# Fitting a minibinder to a hemerythrin-like protein

A histidine on one helix of the target, a bacterial hemerythrin-like domain-containing protein, meets acidic, basic and nonpolar side chains of a 66-residue minibinder all at once. The complexes described here are models, and every binding outcome is predicted from them rather than measured.

Target sequence: MSESDLATRTGLPDACRYLVEELPRLRWHEPQVGSMARFWLQMHSGFRRETAAMTGLTAQWRSGTLALPDLHRQLIPTLQGFLQHLDGHHNIESHHYFPTMRRVEPRIGSGIDLLDRDHDAIHGHLDALFQSGLAFHQAVAGQAPTASDAAARLTDTLAAAERPLLRHLEDEEDIVIPLITRHADVFKG

Starting binder: MKKLSEKEDFEKFKELMENGDPDEVDRILVYLYKRYRKNKKFIKKAKKVAKKSPDKYAMFKMIFNQ

Folding the sequences together gives this model.
């Protein structure tokens, strides 16, 4: 079983952990952890918060405490914004942040490659979310008798995406936060 | 989704650079990059605004790469 596979890994491969071993999460409150690293963490907290909000809504619907029209009204706008933001965010990371990180910290190159592969895997999940979200939206808008089935498929698609996304966010932080901190003069304005 | 004009996009950007939280700031920067990455005039105006928020300016510089 591959230690780098997003679907199954429980953390970064050992070769990729030396940065977070030097600056463990318990020390990320310290003054040397600069504004870009703190901004990165807050941005990731936003993605986690939106994910939790969406899974909370689908859980309420599945338990019978939220009606289908209310699920649609609340979930679809949030999902649409989330998909657009996360896809664009990963594109910018791969094209602008990661190349700089590879250049200043060559030893972490396999870790950056792992994070790029994560973006490819997550893109598949976002596409599935887009397609199932669109199907749910169209079913509700057309008052189709299949709207509940479409909501169930979207719920399952969201559940399937949650663990890979959270795994990726955590592993990315374990590389990026100590890397930015080590190379503060490169990542400051 | 309703498509905003360039002026509306710029005014929203100004508001978020002053008052936005990190998620809102990243969201608007991602959006502007997709729409305006090749629009030198827009980027020049946006850079002047971003400079007023040093913590956010570092992200702007990295994303728009000069």
């Amino acid at each position: 079983m591959s230690e780098s596979d997003l679907a199954t890994r429980t953390g970064l491969p050992d070769a990729c952990r030396y940065l977070v071993e030097e600056l463990p999460r318990l020390r990320w409150h310290e003054p040397q952890v600069g504004s870009m690293a703190r901004f990165w963490l807050q941005m990731h907290s936003g993605f986690r918060r939106e994910t939790a909000a969406m899974t909370g809504l689908t859980a309420q619907w599945r338990s019978g405490t939220l009606a289908l029209p209310d699920l649609h009204r609340q979930l679809i706008p949030t999902l649409q914004g989330f998909l657009q933001h996360l896809d664009g965010h990963h594109n910018i990371e791969s094209h602008h942040y990661f190349p700089t990180m590879r250049r200043v910290e060559p030893r972490i190159g396999s870790g950056i490659d792992l994070l790029d592969r994560d973006h490819d895997a997550i893109h598949g999940h976002l596409d599935a979310l887009f397609q199932s979200g669109l199907a749910f939206h169209q079913a509700v808008a057309g008052q189709a008798p299949t709207a509940s089935d479409a909501a169930a498929r979207l719920t399952d698609t969201l559940a399937a995406a949650e663990r890979p996304l959270l795994r990726h966010l955590e592993d990315e932080e374990d590389i990026v936060i100590p890397l930015i901190t080590r190379h503060a003069d490169v990542f400051k304005g | 989704m309703k498509k905003l004009s360039e002026k509306e996009d710029f005014e929203k950007f100004k508001e978020l650079m002053e008052n936005g939280d990190p998620d809102e700031v990243d969201r608007i920067l991602v959006y502007l990059y997709k729409r305006y990455r090749k629009n030198k005039k827009f980027i020049k105006k946006a850079k002047k605004v971003a400079k007023k928020s040093p913590d956010k300016y570092a992200m702007f510089k990295m994303i728009f790469n000069q």

That histidine is the target's His85. Each candidate makes one mutation in the binder and is compared with the best design so far, initially the starting one.

## The histidines, helix 4 and the N-terminus

Problem: What does D26Y, an aromatic ring in place of an acid on binder helix 2, do?

Solution: It scores far below the starting design. Binder Asp26 hydrogen-bonds to the target's His85 and His89 and rests against its Met43. With tyrosine, the binder cannot be placed reliably, which suggests that the small carboxylate helps hold it in position.

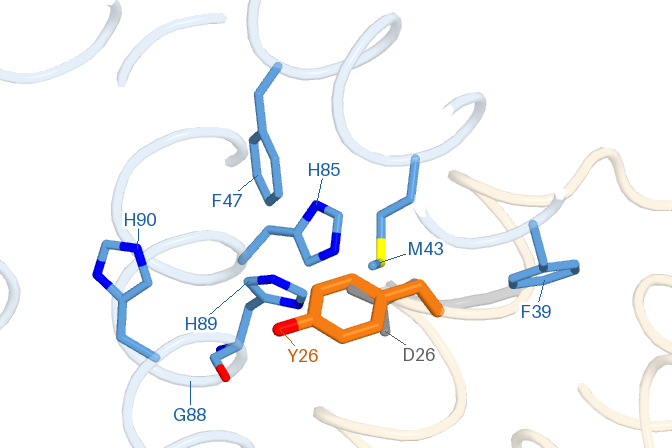
D26Y is laid onto the earlier design's pose near target Met43, His85 and His89, with the old side chain gray, the new one orange and target residues blue. Here and below, any dashes link polar atoms that lie close in one sampled model; only those that persist from model to model count as bonds in the text.

Problem: How does M59K, which adds a positive charge to binder helix 4, fare?

Solution: The calculation strongly disfavors it. Binder Met59 lies against target Phe39, and the lysine candidate has no dependable binding arrangement. Lysine is similarly long and flexible, but its charged tip is probably costly to shield from water here.

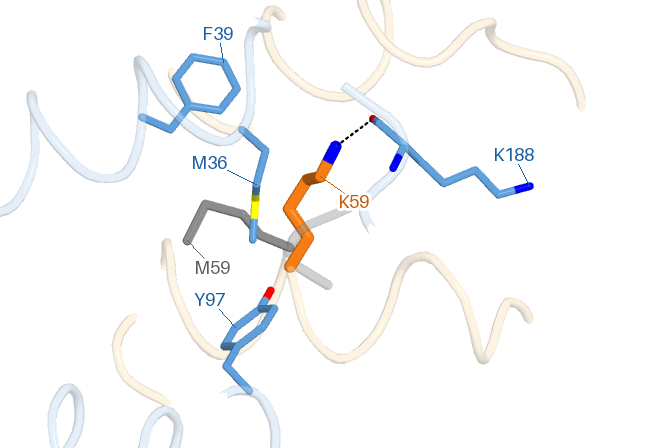
M59K is shown with target Met36, Phe39, Tyr97 and Lys188.

Problem: Does M1S, at the binder's N-terminus, make a difference?

Solution: It scores about level with the starting design and is not kept. Binder Met1 only grazes target Gln80 and Gln84, and serine makes no lasting contact. The binder shifts, its Asp23 gaining a salt bridge to target Arg49 while its Pro22 leaves target Phe39, among other changes with no apparent net effect.

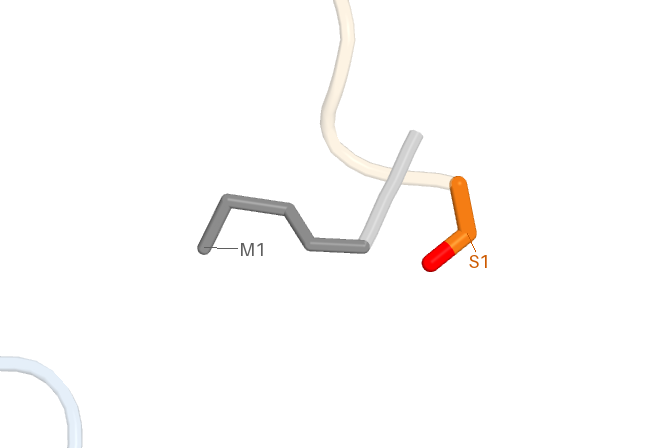
M1S is shown with the old binder laid onto the new pose and no target residue near enough to draw.

## Along binder helix 2

Problem: What happens when V25Y enlarges a small nonpolar side chain?

Solution: The mutation is predicted to impair binding. Binder Val25 touches target Phe39, whereas tyrosine finds no steady partner, perhaps because its ring does not fit the same space. The backbone of binder Arg27 also loses its hydrogen bond to target His85.

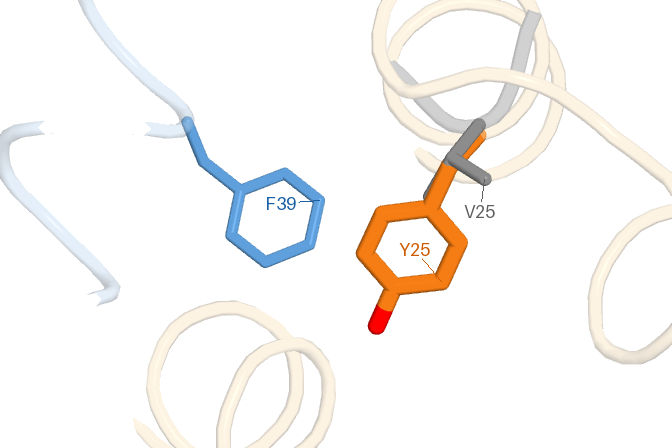
V25Y appears beside target Phe39.

Problem: What comes of Y33A, which trims a ring to a methyl group?

Solution: This candidate scores far below the starting design. Binder Tyr33 lies against target Ile92 and His96 and hydrogen-bonds to the latter. Alanine has neither the reach nor the hydroxyl, and the modelled complex becomes uncertain. The mutation cannot tell us which loss matters more.

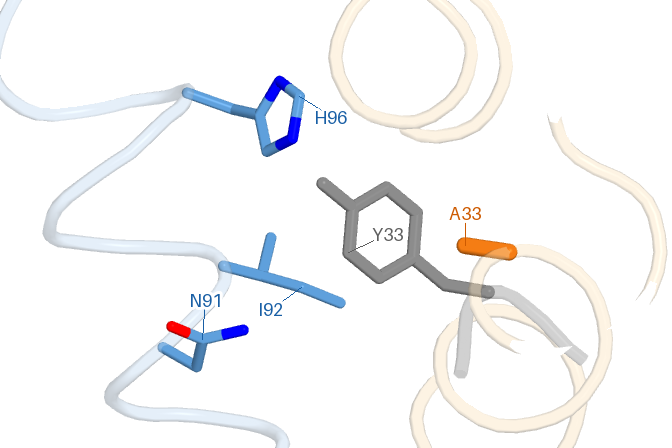
Y33A is drawn with target Asn91, Ile92 and His96.

Problem: How does the design respond to the charge reversal R27E?

Solution: It is heavily disfavored by the calculation. Binder Arg27 forms a salt bridge with target Glu50, hydrogen-bonds to the backbone of target Gly81 and leans on target His85. Glutamate yields no trustworthy placement, plausibly because attraction to Glu50 turns into repulsion.

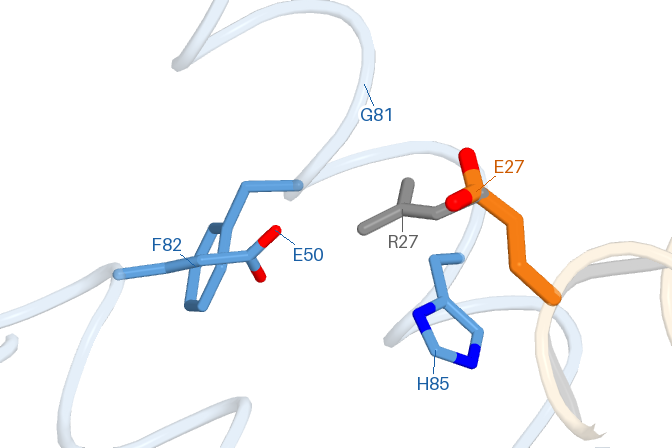
R27E is shown among target Glu50, Gly81, Phe82 and His85.

Problem: What about D26N, which swaps an acid for an amide of similar size?

Solution: It is predicted to impair binding severely, so the starting design remains the best so far. The binder again has no reliable position. Asparagine keeps the shape but loses the charge and turns an acceptor into a donor, so the hydrogen bonds to target His85 and His89 seem to need the carboxylate itself.

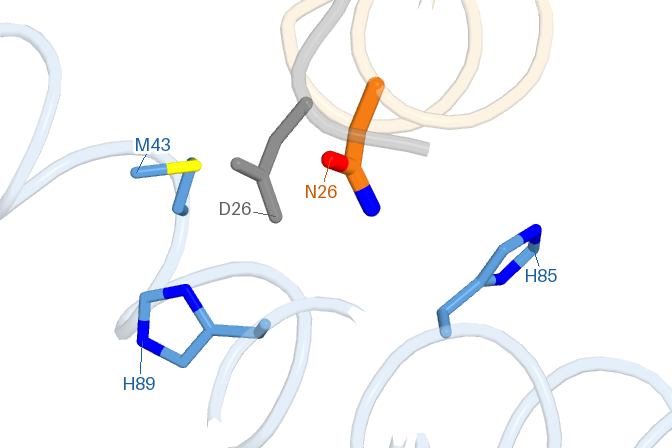
D26N appears with target Met43, His85 and His89.

Problem: What follows from D23F, which replaces an acid with a nonpolar ring?

Solution: It scores far above the starting design and is carried forward. Binder Asp23 sits close to the like charge of target Glu50, whereas phenylalanine settles against the target's Met43, Gly46, Phe47, Glu50 and His85. Glycine, lacking a side chain, probably leaves room for the ring. Relief of repulsion and burial of nonpolar surface may both contribute, outweighing losses such as the contact of binder Val30 with target Ile92.

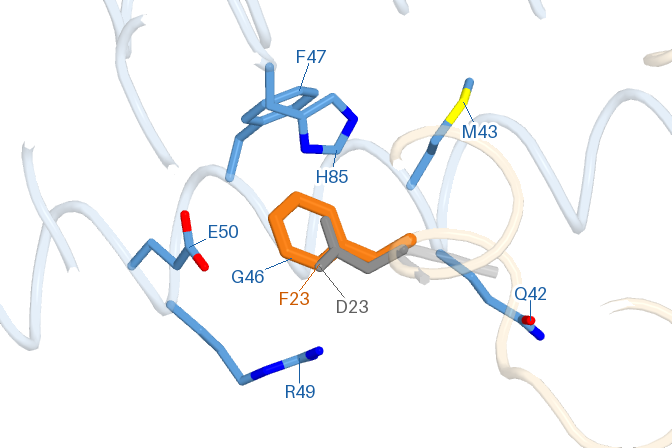
D23F is shown with target Met43, Gly46, Phe47, Glu50 and His85.

Problem: How does P22L, next door on the helix, compare?

Solution: It scores below the best design so far and is dropped. Leucine touches target Phe39 and Gln42 just as proline does. Elsewhere, binder Lys56 loses its contact with Phe39 while other contacts form, so the contacts offer no clear explanation.

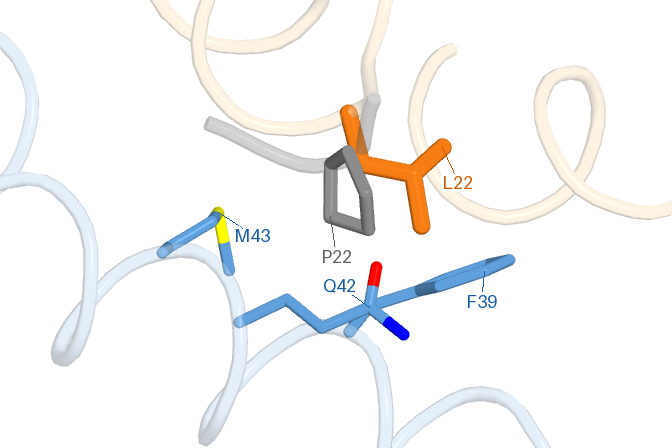
P22L is drawn beside target Phe39, Gln42 and Met43.

## Binder helix 4 and the histidine pair

Problem: What is the effect of M59L, one nonpolar side chain for another?

Solution: Predicted binding is essentially unchanged, and methionine stays. Binder Met59 now rests on target Met36 and Phe39, while leucine only brushes target Met36 and Tyr97. Since looser packing is tolerated, the result with lysine more likely reflects its charge.

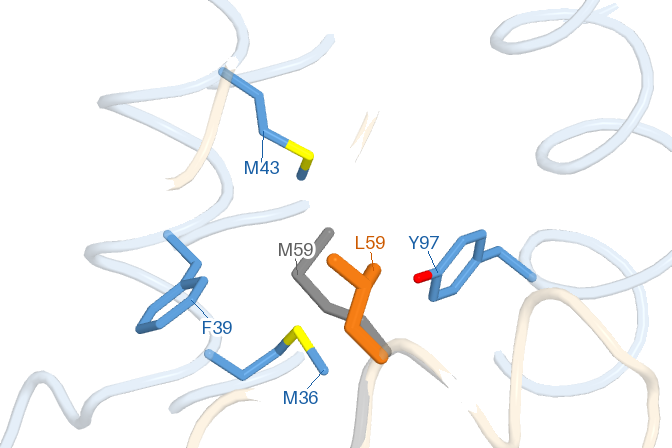
M59L appears among target Met36, Phe39, Met43 and Tyr97.

Problem: Does removing a negative charge with D55N matter?

Solution: The calculation shows no real preference, and the mutation is not kept. Asparagine touches and hydrogen-bonds to target Ser35 as binder Asp55 does. A serine hydroxyl can pair with either an amide or a carboxylate, which may explain the tie.

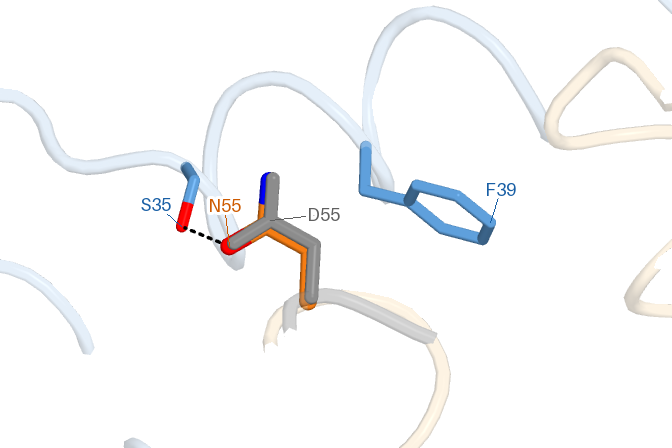
D55N is shown with target Ser35 and Phe39.

Problem: How does D26L, with a branched nonpolar side chain, fare?

Solution: It scores far below the best design so far. Leucine cannot make the hydrogen bonds of binder Asp26 to target His85 and His89, and no convincing complex emerges. Tyrosine, asparagine and leucine differ widely, so their shared lack of a carboxylate is the likeliest cause.

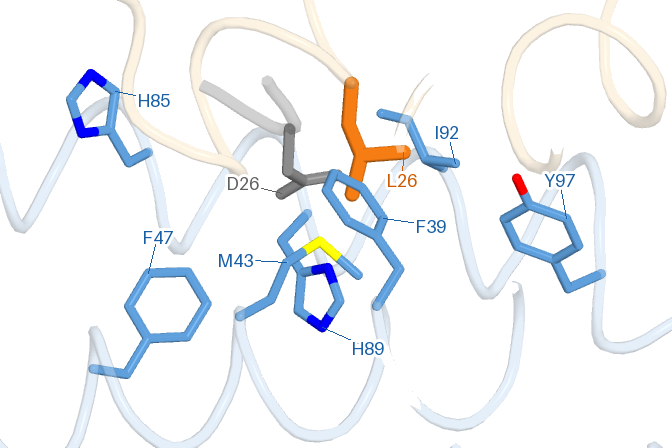
D26L is drawn with target Met43, Phe47, His85 and His89.

Problem: What does D55P do by adding a rigid ring to helix 4?

Solution: It scores about the same, so aspartate is retained. Proline gives up the hydrogen bond to target Ser35 but lies against both that residue and target Phe39. The bond appears dispensable, or else the new packing makes up for it.

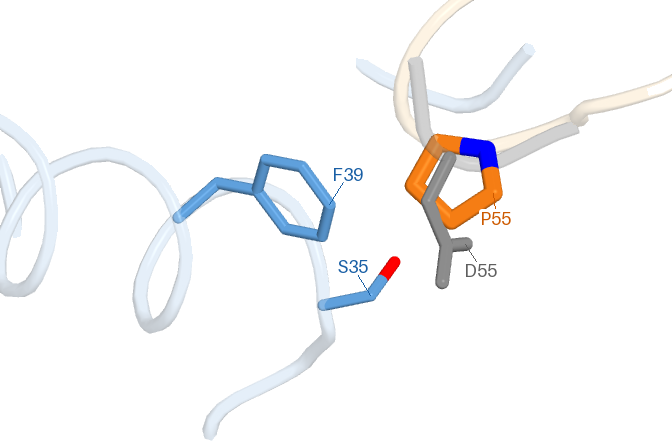
D55P appears next to target Ser35 and Phe39.

Problem: What happens when K56F exchanges a positive charge for an aromatic ring?

Solution: It is predicted to improve binding and joins D23F in the best design so far. Both side chains contact target Phe39, but a ring may cover that nonpolar face better than a flexible, charged chain. Other changes could contribute: binder Ala58 meets target Lys188 and the backbone of binder Ile63 hydrogen-bonds to target His96, though binder Met62 loses some packing.

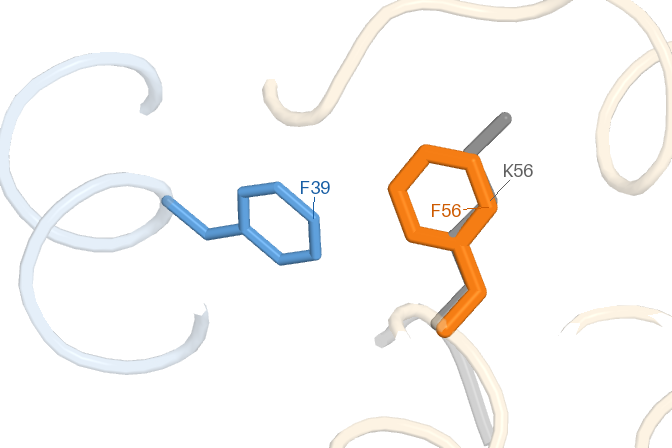
K56F is shown beside target Phe39.

## The start of binder helix 2

Problem: How does P22G, trading a rigid residue for a flexible one, turn out?

Solution: It scores on a par with the best design so far, and proline stays. Glycine loses the packing against target Phe39 and Gln42, but its backbone hydrogen-bonds to Gln42, possibly in compensation. Taken with the leucine result, this hints that a compact residue suits the position.

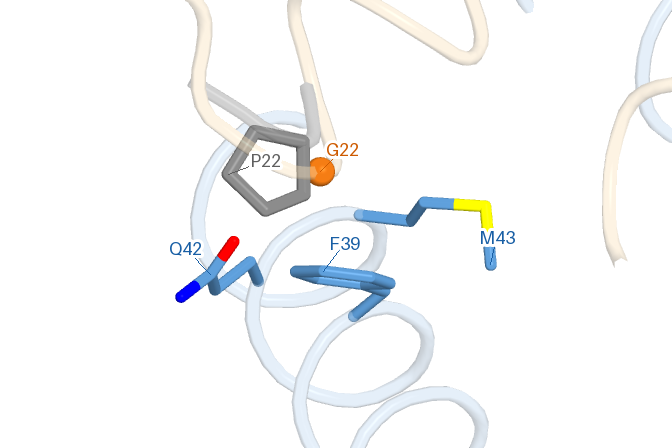
P22G is drawn with target Phe39, Gln42 and Met43.

Problem: What results from F23E, which puts a longer acid where the starting binder has aspartate?

Solution: The calculation strongly disfavors it, and phenylalanine is kept. Glutamate still touches target Gly46 and forms a salt bridge with target Arg49, but loses the ring's contacts with the target's Met43, Phe47, Glu50 and His85. Binder backbone hydrogen bonds to target His85 and His96 also vanish. The salt bridge seems a poor substitute for nonpolar packing.

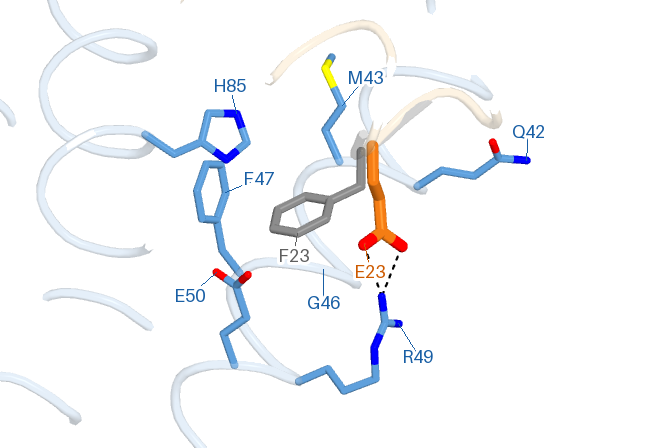
F23E appears among target Met43, Gly46, Phe47, Arg49 and Glu50.

## The whole interface

The best design overall is D23F+K56F, which scores far above the start and has a confidently predicted interface.

Final binder: MKKLSEKEDFEKFKELMENGDPFEVDRILVYLYKRYRKNKKFIKKAKKVAKKSPDFYAMFKMIFNQ

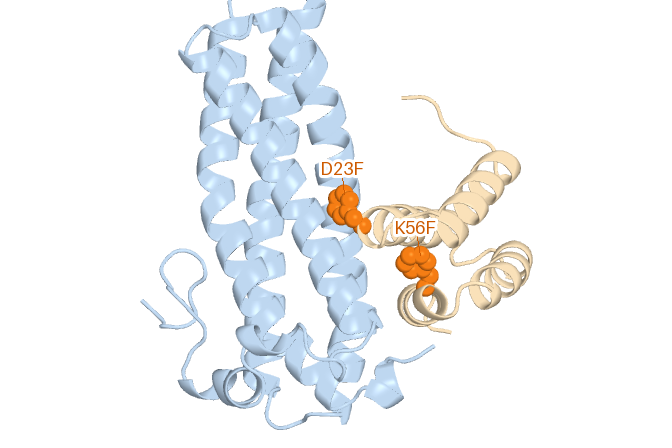
The final complex is shown with the target pale blue, the binder pale orange and the side chains changed by D23F+K56F as orange spheres.

The predictions favor a binder whose helix 2 combines nonpolar packing with specific polar contacts. Position 23 does best with phenylalanine, rather than an acid, against the target's Met43, Gly46 and Phe47. Position 26 calls for aspartate facing target His85 and His89, position 27 for a positive side chain such as arginine by target Glu50, and position 33 for a large one such as tyrosine on target Ile92 and His96.

Around target Phe39, the calculation prefers an aromatic ring at binder position 56, a nonpolar side chain at 59 and compact residues at 22 and 25. Binder positions 1 and 55 tolerate the mutations tried. The changes it argues against are an acid at 23 or 27, lysine at 59, added bulk at 22 or 25, removal of the ring at 33, and loss of the carboxylate at 26, even to an amide of the same shape.